# Fitting a nanobody to a Xanthomonas BRCT domain

How can a binder cover a greasy patch while satisfying the polar groups around it? This site on a BRCT domain-containing protein from Xanthomonas mixes leucines and a phenylalanine with serines, glutamates and exposed backbone, and burying a polar group without a partner is costly.

The target sequence: MELVYANAVPRKDRLIQVCFTGFSAADKEVLIALASESQLEVVTSVTKSLAFLCAGDNAGPAKISKARLQGVAVLTREQFEHLLSTGEVAA

The starting nanobody: QVQLQESGGGLVQAGSSLRLACAATGSVGFIARMGWYRQAPGKQRGMVAIIGLAGTGRYADSVKGRFTISRDNAKNTVYLQMNSLKPEDTATYYCHAASYERGGGSLESYDYWGQGTQVTVSS

Predicted starting complex, target first:
């Protein structure tokens, strides 16, 4: 039997996770604010639940490689901002 | 797979309001956009309103100022508040979701559609 009664009380809904890497501190603050306003969860690593990695010019190859091995898309800042406004990933 | 569950349609008099809701459930992936489309008999399905994660709605000209789209990203639910309804708004209203899922090292996009809910506006 599933734990219907414990799980029937609304548990915190799962939020879409994003990680930002390779940005200046100032740029990262702006991006984190945008993510928070869009009800996205910001995480600091490539987690198992990560929806995408948003990589700036200074992103290290190891984090990008880990994301790709796990099937996690890597987006530029422009692609991330476009996704928030339109719901589409620009080519 | 994503299932879209629509509610809130019905028969109303012109000038009335209705609120449509649509919840996405199942193996949902990452739902980046939700929206509403409508189709009247003999016409093509057309966009009514769409909304991305940032919460800004885009509307067909025929409904601007009367309809408001909103979404709850945590619940993967989209709403359409329809005010000042006209007989011309009579149609089957379909919920739409654009989802991204992991596939082969890239995001794969998928479109999902609800079964539709009838909105009928009498004069």
């Amino acid at each position: 039997m599933e734990l219907v009664y414990a799980n029937a009380v609304p548990r915190k809904d799962r939020l879409i996770q994003v990680c930002f890497t390779g940005f200046s501190a100032a740029d990262k603050e702006v991006l984190i604010a945008l993510a928070s306003e869009s009800q996205l969860e910001v995480v600091t690593s490539v987690t198992k639940s990560l929806a995408f990695l948003c990589a700036g010019d200074n992103a290290g190859p190891a984090k990008i490689s880990k994301a790709r091995l796990q099937g996690v898309a890597v987006l530029t800042r422009e692609q991330f901002e476009h996704l928030l406004s339109t719901g589409e990933v620009a080519a | 797979q994503v299932q879209l569950q629509e509610s809130g349609g019905g028969l109303v008099q012109a000038g009335s309001s209705l609120r449509l809701a649509c919840a996405a459930t199942g193996s949902v992936g990452f739902i980046a956009r939700m929206g509403w489309y409508r189709q009247a008999p003999g016409k093509q399905r057309g966009m009514v309103a769409i909304i991305g994660l940032a919460g800004t709605g885009r509307y067909a000209d025929s409904v601007k100022g009367r309809f408001t789209i909103s979404r709850d990203n945590a619940k993967n639910t989209v709403y359409l508040q329809m005010n000042s309804l006209k007989p011309e708004d009579t149609a089957t209203y379909y919920c739409h979701a654009a989802s991204y899922e992991r596939g082969g090292g890239s995001l794969e996009s998928y479109d999902y559609w609800g079964q539709g809910t009838q909105v009928t506006v009498s004069s």

All structures and outcomes here are computed, with predicted interface quality standing in for measured affinity. Numbering is sequential along each chain, not by an antibody scheme. Each candidate mutates the running best, initially the starting nanobody, and is compared with it.

## CDR1 and CDR2 at the target surface

What happens with I31M + A32D, when the binder's I31 grazes target I16 and its A32 rests on target G87? The candidate ranks far worse, with no reliable pose. Aspartate may be unwelcome so near the target's acidic E88.

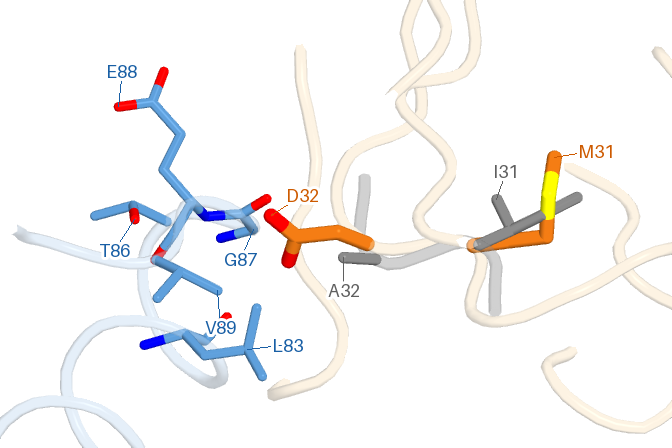
I31M + A32D overlaid on the earlier pose near target G87 and E88, with old side chains gray, new ones orange and target residues blue. Dashes in these pictures mark polar contacts in a single prediction; the text counts only contacts that most of the models share.

How about G52S + L53S? Binder G52 skims target L84 and G87, while L53 packs against L84 and hydrogen-bonds to it backbone to backbone. Predicted affinity is about unchanged, and the pair is not kept. The nanobody docks differently, with S52 against target R68 and G71, so this says little about either serine in the original pose.

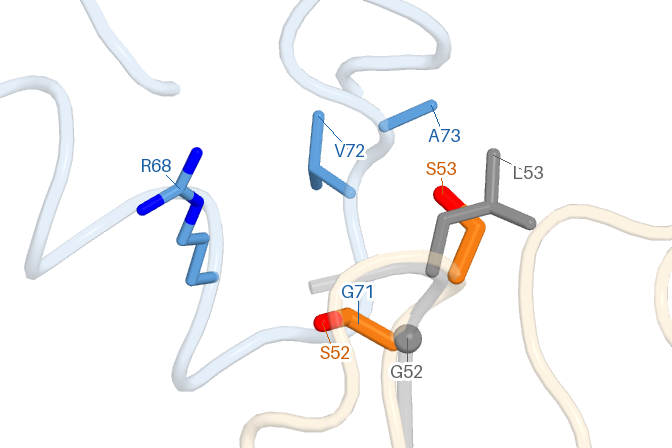
G52S + L53S near target R68, G71 and A73, with the old binder overlaid on the new pose.

## The binder's arginines and CDR3

Binder R33 lies against target G87 and forms a salt bridge with E88, while R102 hydrogen-bonds to the backbone of target K48 and L50. What does R33L + R102Y do? It ranks worse, and its pose is uncertain. Leucine cannot pair with a carboxylate, and tyrosine offers fewer hydrogen-bond donors than arginine, so either could be responsible.

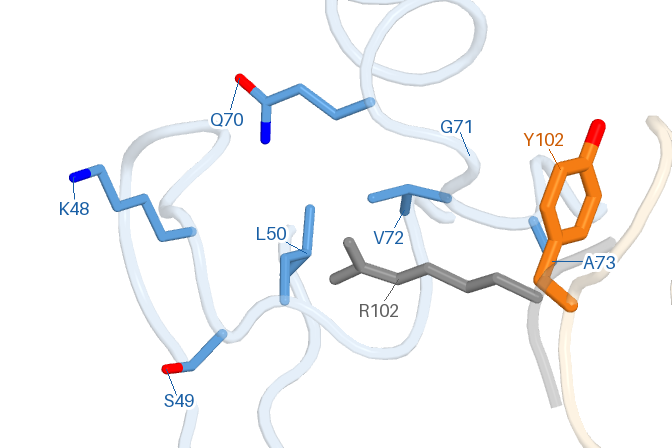
R102Y near target K48, S49 and L50.

And R33Y + G105S, which changes the same E88 partner and a glycine brushing target G71? Predicted affinity is far lower, with no dependable pose. The missing charge is a plausible cause, though serine may also restrict a glycine-rich loop.

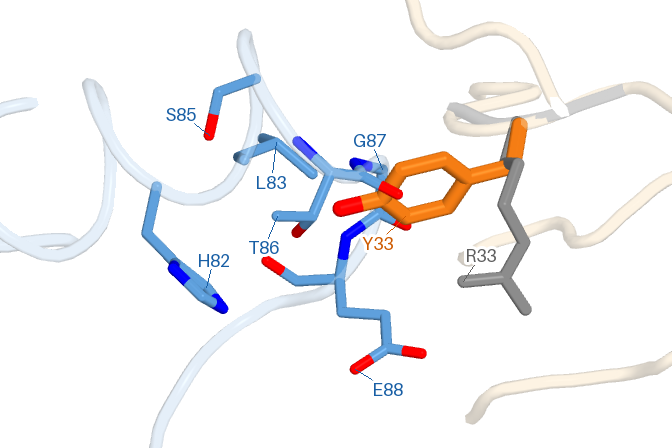
R33Y overlaid on the earlier pose near target T86, G87 and E88.

Where does R33Q + L107I land, altering the salt bridge and a leucine seated on target A73 and V89? It ranks worse, and the model cannot place it confidently. Glutamine's neutral amide may be a poor substitute for a charge, but isoleucine also changes the shape at 107.

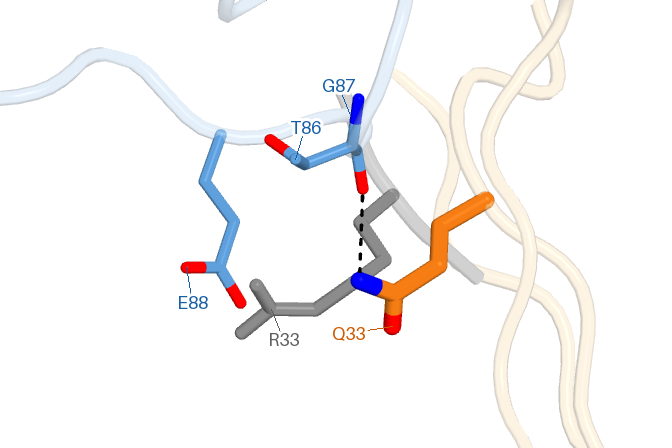
R33Q near target T86, G87 and E88.

Binder Y100 covers target L83 and V89 and hydrogen-bonds to the V89 backbone. What follows from Y100L + R102Y, which also replaces the arginine reaching target K48 and L50? The pair is expected to reduce affinity, and no clear pose emerges. Both original residues bond to target backbone, which their replacements may be unable to reproduce.

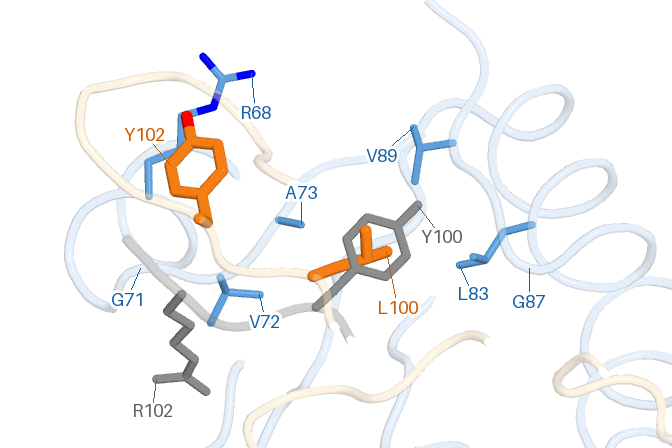
Y100L + R102Y near target G71, A73, L83 and V89.

What if R33N + R102D replaces the arginines facing target E88 and the K48 and L50 backbone? The candidate ranks far worse, without a trustworthy pose. Asparagine is short and neutral, and aspartate cannot donate hydrogen bonds to carbonyls, so both contacts probably suffer.

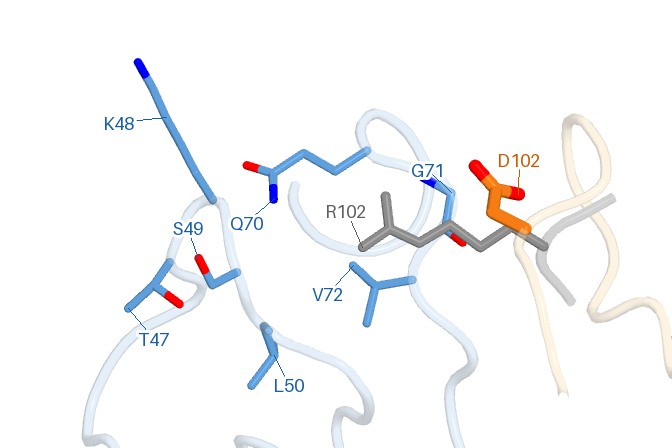
R102D near target K48, S49 and L50.

## Around target S38 and L84

Binder F30 nestles among target I16, F52 and L83, and L53 lies on target L84. How does F30Y + L53W fare? Predicted affinity is lower and the pose unresolved. A hydroxyl in the hydrophobic patch or a bulky indole beside L84 could explain it.

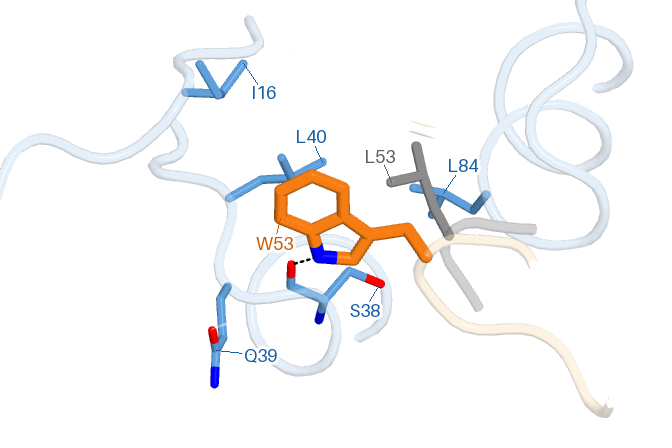
L53W near target S38, L40 and L84.

What about L53S + S109K, changing that leucine on target L84 and a serine with no lasting contact? The candidate ranks far better and becomes the running best. In a shifted pose, S53 keeps the backbone pairing with L84 and adds hydrogen bonds to target S38 and the L84 backbone. K109 forms a salt bridge with target E88, while F30 trades target F52 for L40 and L84. Both new side chains find polar partners, so either or both may drive the gain.

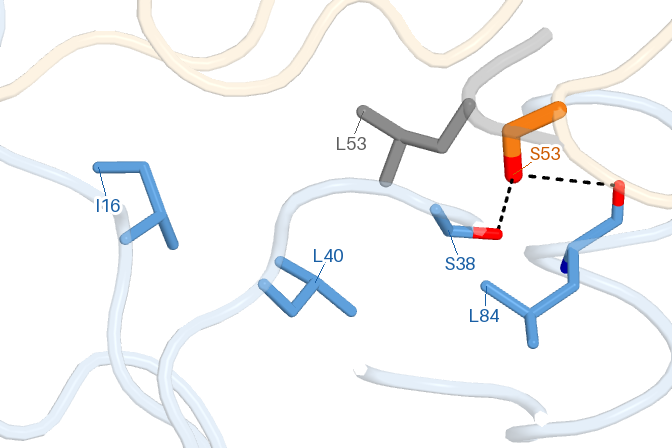
L53S near target S38, L40 and L84.

Binder R33 now bonds to the target's T86 backbone as well as E88, and S53 links target S38 and L84. What comes of R33E + S53G? It ranks far worse, with no credible pose. Glutamate probably repels E88, and glycine has no hydroxyl to offer.

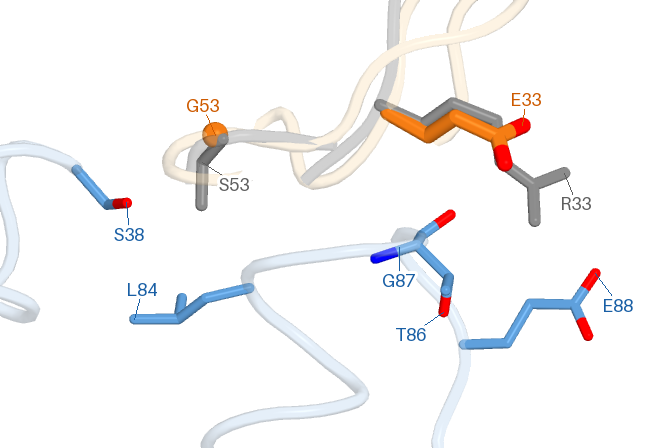
R33E + S53G near target S38, L84, T86 and E88.

How does S27M + S53G compare, changing a serine that skims target R11 and the one linking S38 and L84? Predicted affinity is far lower. M27 finds no steady partner. G53 bonds to both target residues through its backbone, but the side-chain contacts are gone, making the lost hydroxyl the likelier cause.

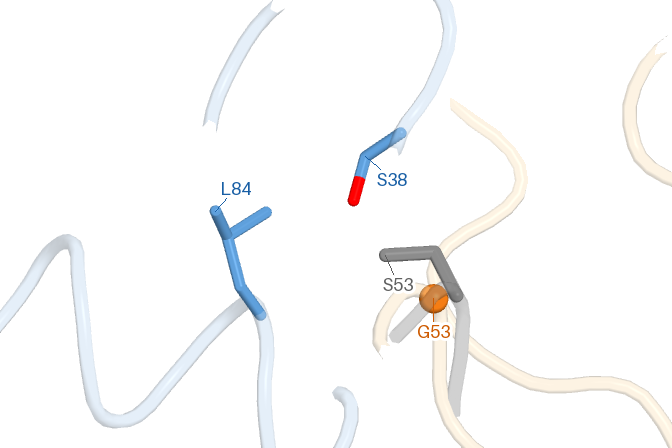
S53G near target S38 and L84, with the old binder overlaid on the new pose.

Binder G55 makes a backbone hydrogen bond with target L84, and E101 only brushes target I16. What does G55L + E101Y bring? It ranks better and is carried forward. L55 has no stable contact and Y101 still only brushes I16, so their own contacts do not explain the gain. Elsewhere, F30 swaps target L84 for F52, and R102 settles against target A51.

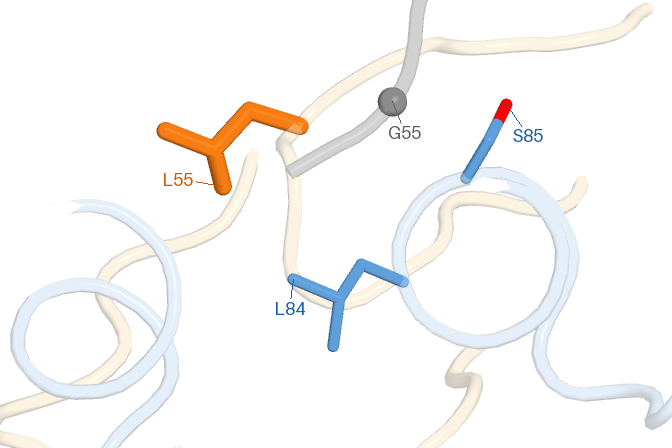
G55L near target L84 and S85.

## The hydrophobic patch and its rim

What is the effect of G29S + R33K, at a glycine grazing target I16 and the arginine engaging target T86 and E88? It is expected to reduce affinity sharply. S29 gains packing on I16 and a bond to the target's R14 backbone. K33 keeps the salt bridge but loses the T86 bond and the packing on E88. Charge alone may be insufficient at 33, although removing a glycine could also strain CDR1.

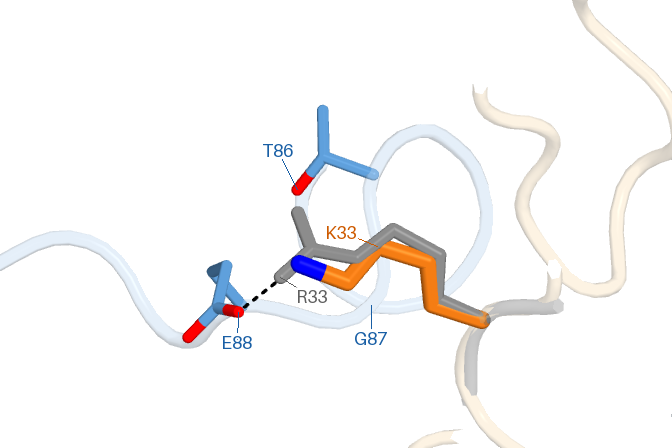
R33K near target T86, G87 and E88.

Binder A54 touches target L84 and pairs with its backbone, while L107 now rests on target A51 and F52. How does A54L + L107V do? Predicted affinity is higher, making this the running best. L54 keeps its hold on L84 and extends to target L34 and E37, V107 adds target A73, and F30 regains L84. Fuller nonpolar packing probably helps, though the mutations' shares cannot be separated.

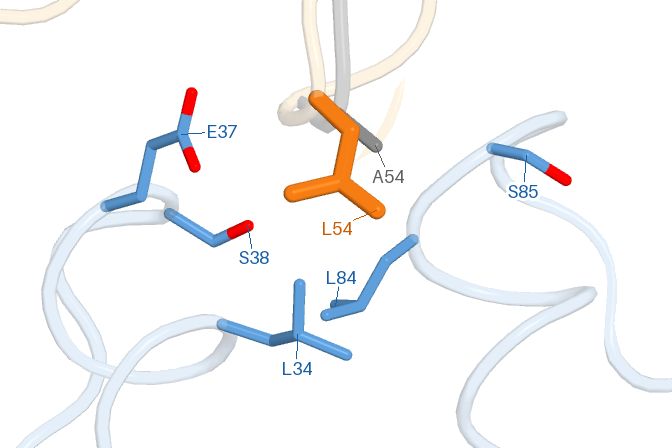
A54L near target L34, E37 and L84.

What happens under F30Y + Y100G? Binder F30 sits among target I16, L40, F52, L83 and L84, while Y100 covers F52 and L83 and bonds to the G87 backbone. The candidate ranks far worse and has no settled pose. Glycine removes a whole ring from the patch, and tyrosine may bury an unpaired hydroxyl.

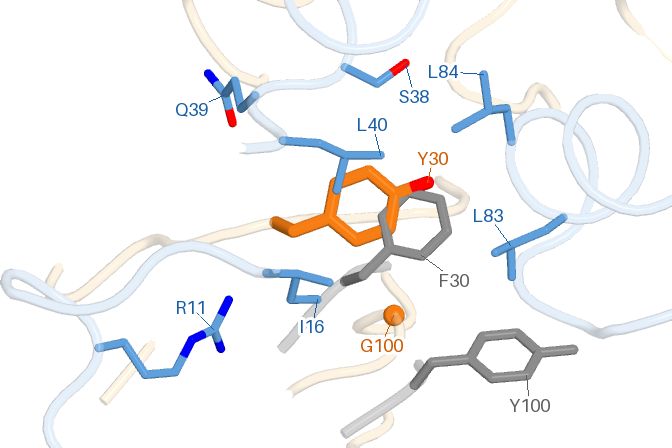
F30Y + Y100G near target I16, L40, L83 and L84.

And S53V + S106T, at the serine bonded to target S38 and L84 and another that skims target G71? Predicted affinity falls steeply. T106 still only skims G71. V53 packs on S38 and L84 and keeps the backbone pairing, but the other hydrogen bonds at 53 vanish, as does binder N73's bond to target E37. The missing hydroxyl is again the likely cause.

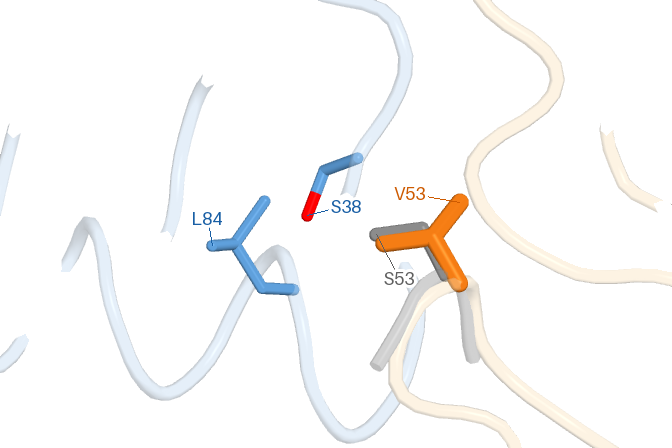
S53V near target S38 and L84.

What does S53T + L54V do to that same serine and the leucine lying on target L34, E37 and L84? It ranks about the same and is not adopted. T53 preserves serine's hydrogen bonds, while V54 gives up L34 and E37 and touches target S85. Threonine resembles valine in shape, so the contrast with V53 suggests that the hydroxyl matters.

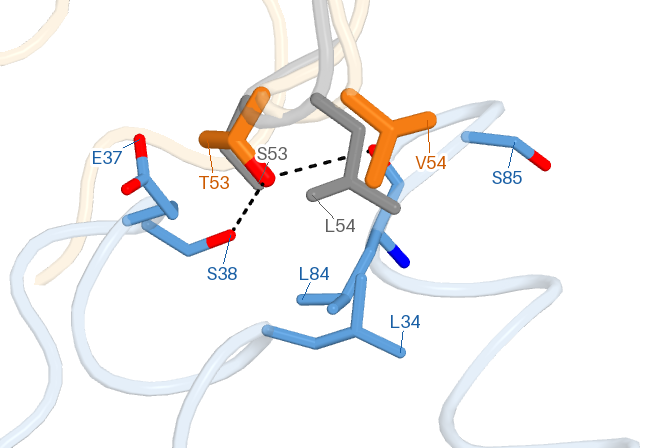
S53T + L54V near target L34, S38, L84 and S85.

## What this target wants

The best design overall carries L53S + A54L + G55L + E101Y + L107V + S109K. It ranks far better than the start and has a confidently predicted interface.

Its sequence: QVQLQESGGGLVQAGSSLRLACAATGSVGFIARMGWYRQAPGKQRGMVAIIGSLLTGRYADSVKGRFTISRDNAKNTVYLQMNSLKPEDTATYYCHAASYYRGGGSVEKYDYWGQGTQVTVSS

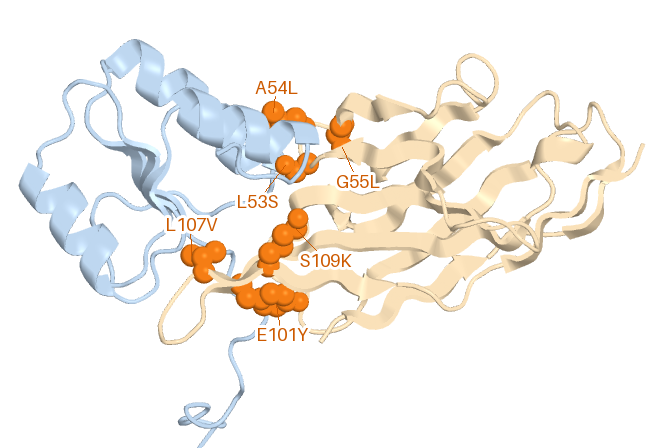
The final complex, with the target pale blue, the binder pale orange and side chains that differ from the start as orange spheres.

Because mutations came in pairs, single-position lessons are inferences. The predictions favor an aromatic center, with binder F30 and Y100 covering the target patch around F52 and L83. Aliphatic side chains flank it, leucine or valine at binder 54 against target L84 and valine at 107 on target A51, F52 and A73.

At the rim, they favor a small hydroxyl side chain, serine or threonine, at binder 53 to link target S38 with the L84 backbone. Target E88 is best met by arginine at 33, joined by lysine at 109, and binder R102 supplies hydrogen bonds to the target backbone at L50 and Q70.

The predictions argue against replacing either arginine, even with lysine at 33, or putting acids at binder 32 or 33 near target E88. They also disfavor tyrosine at 30, losing the ring at 100, and glycine, valine or tryptophan at 53.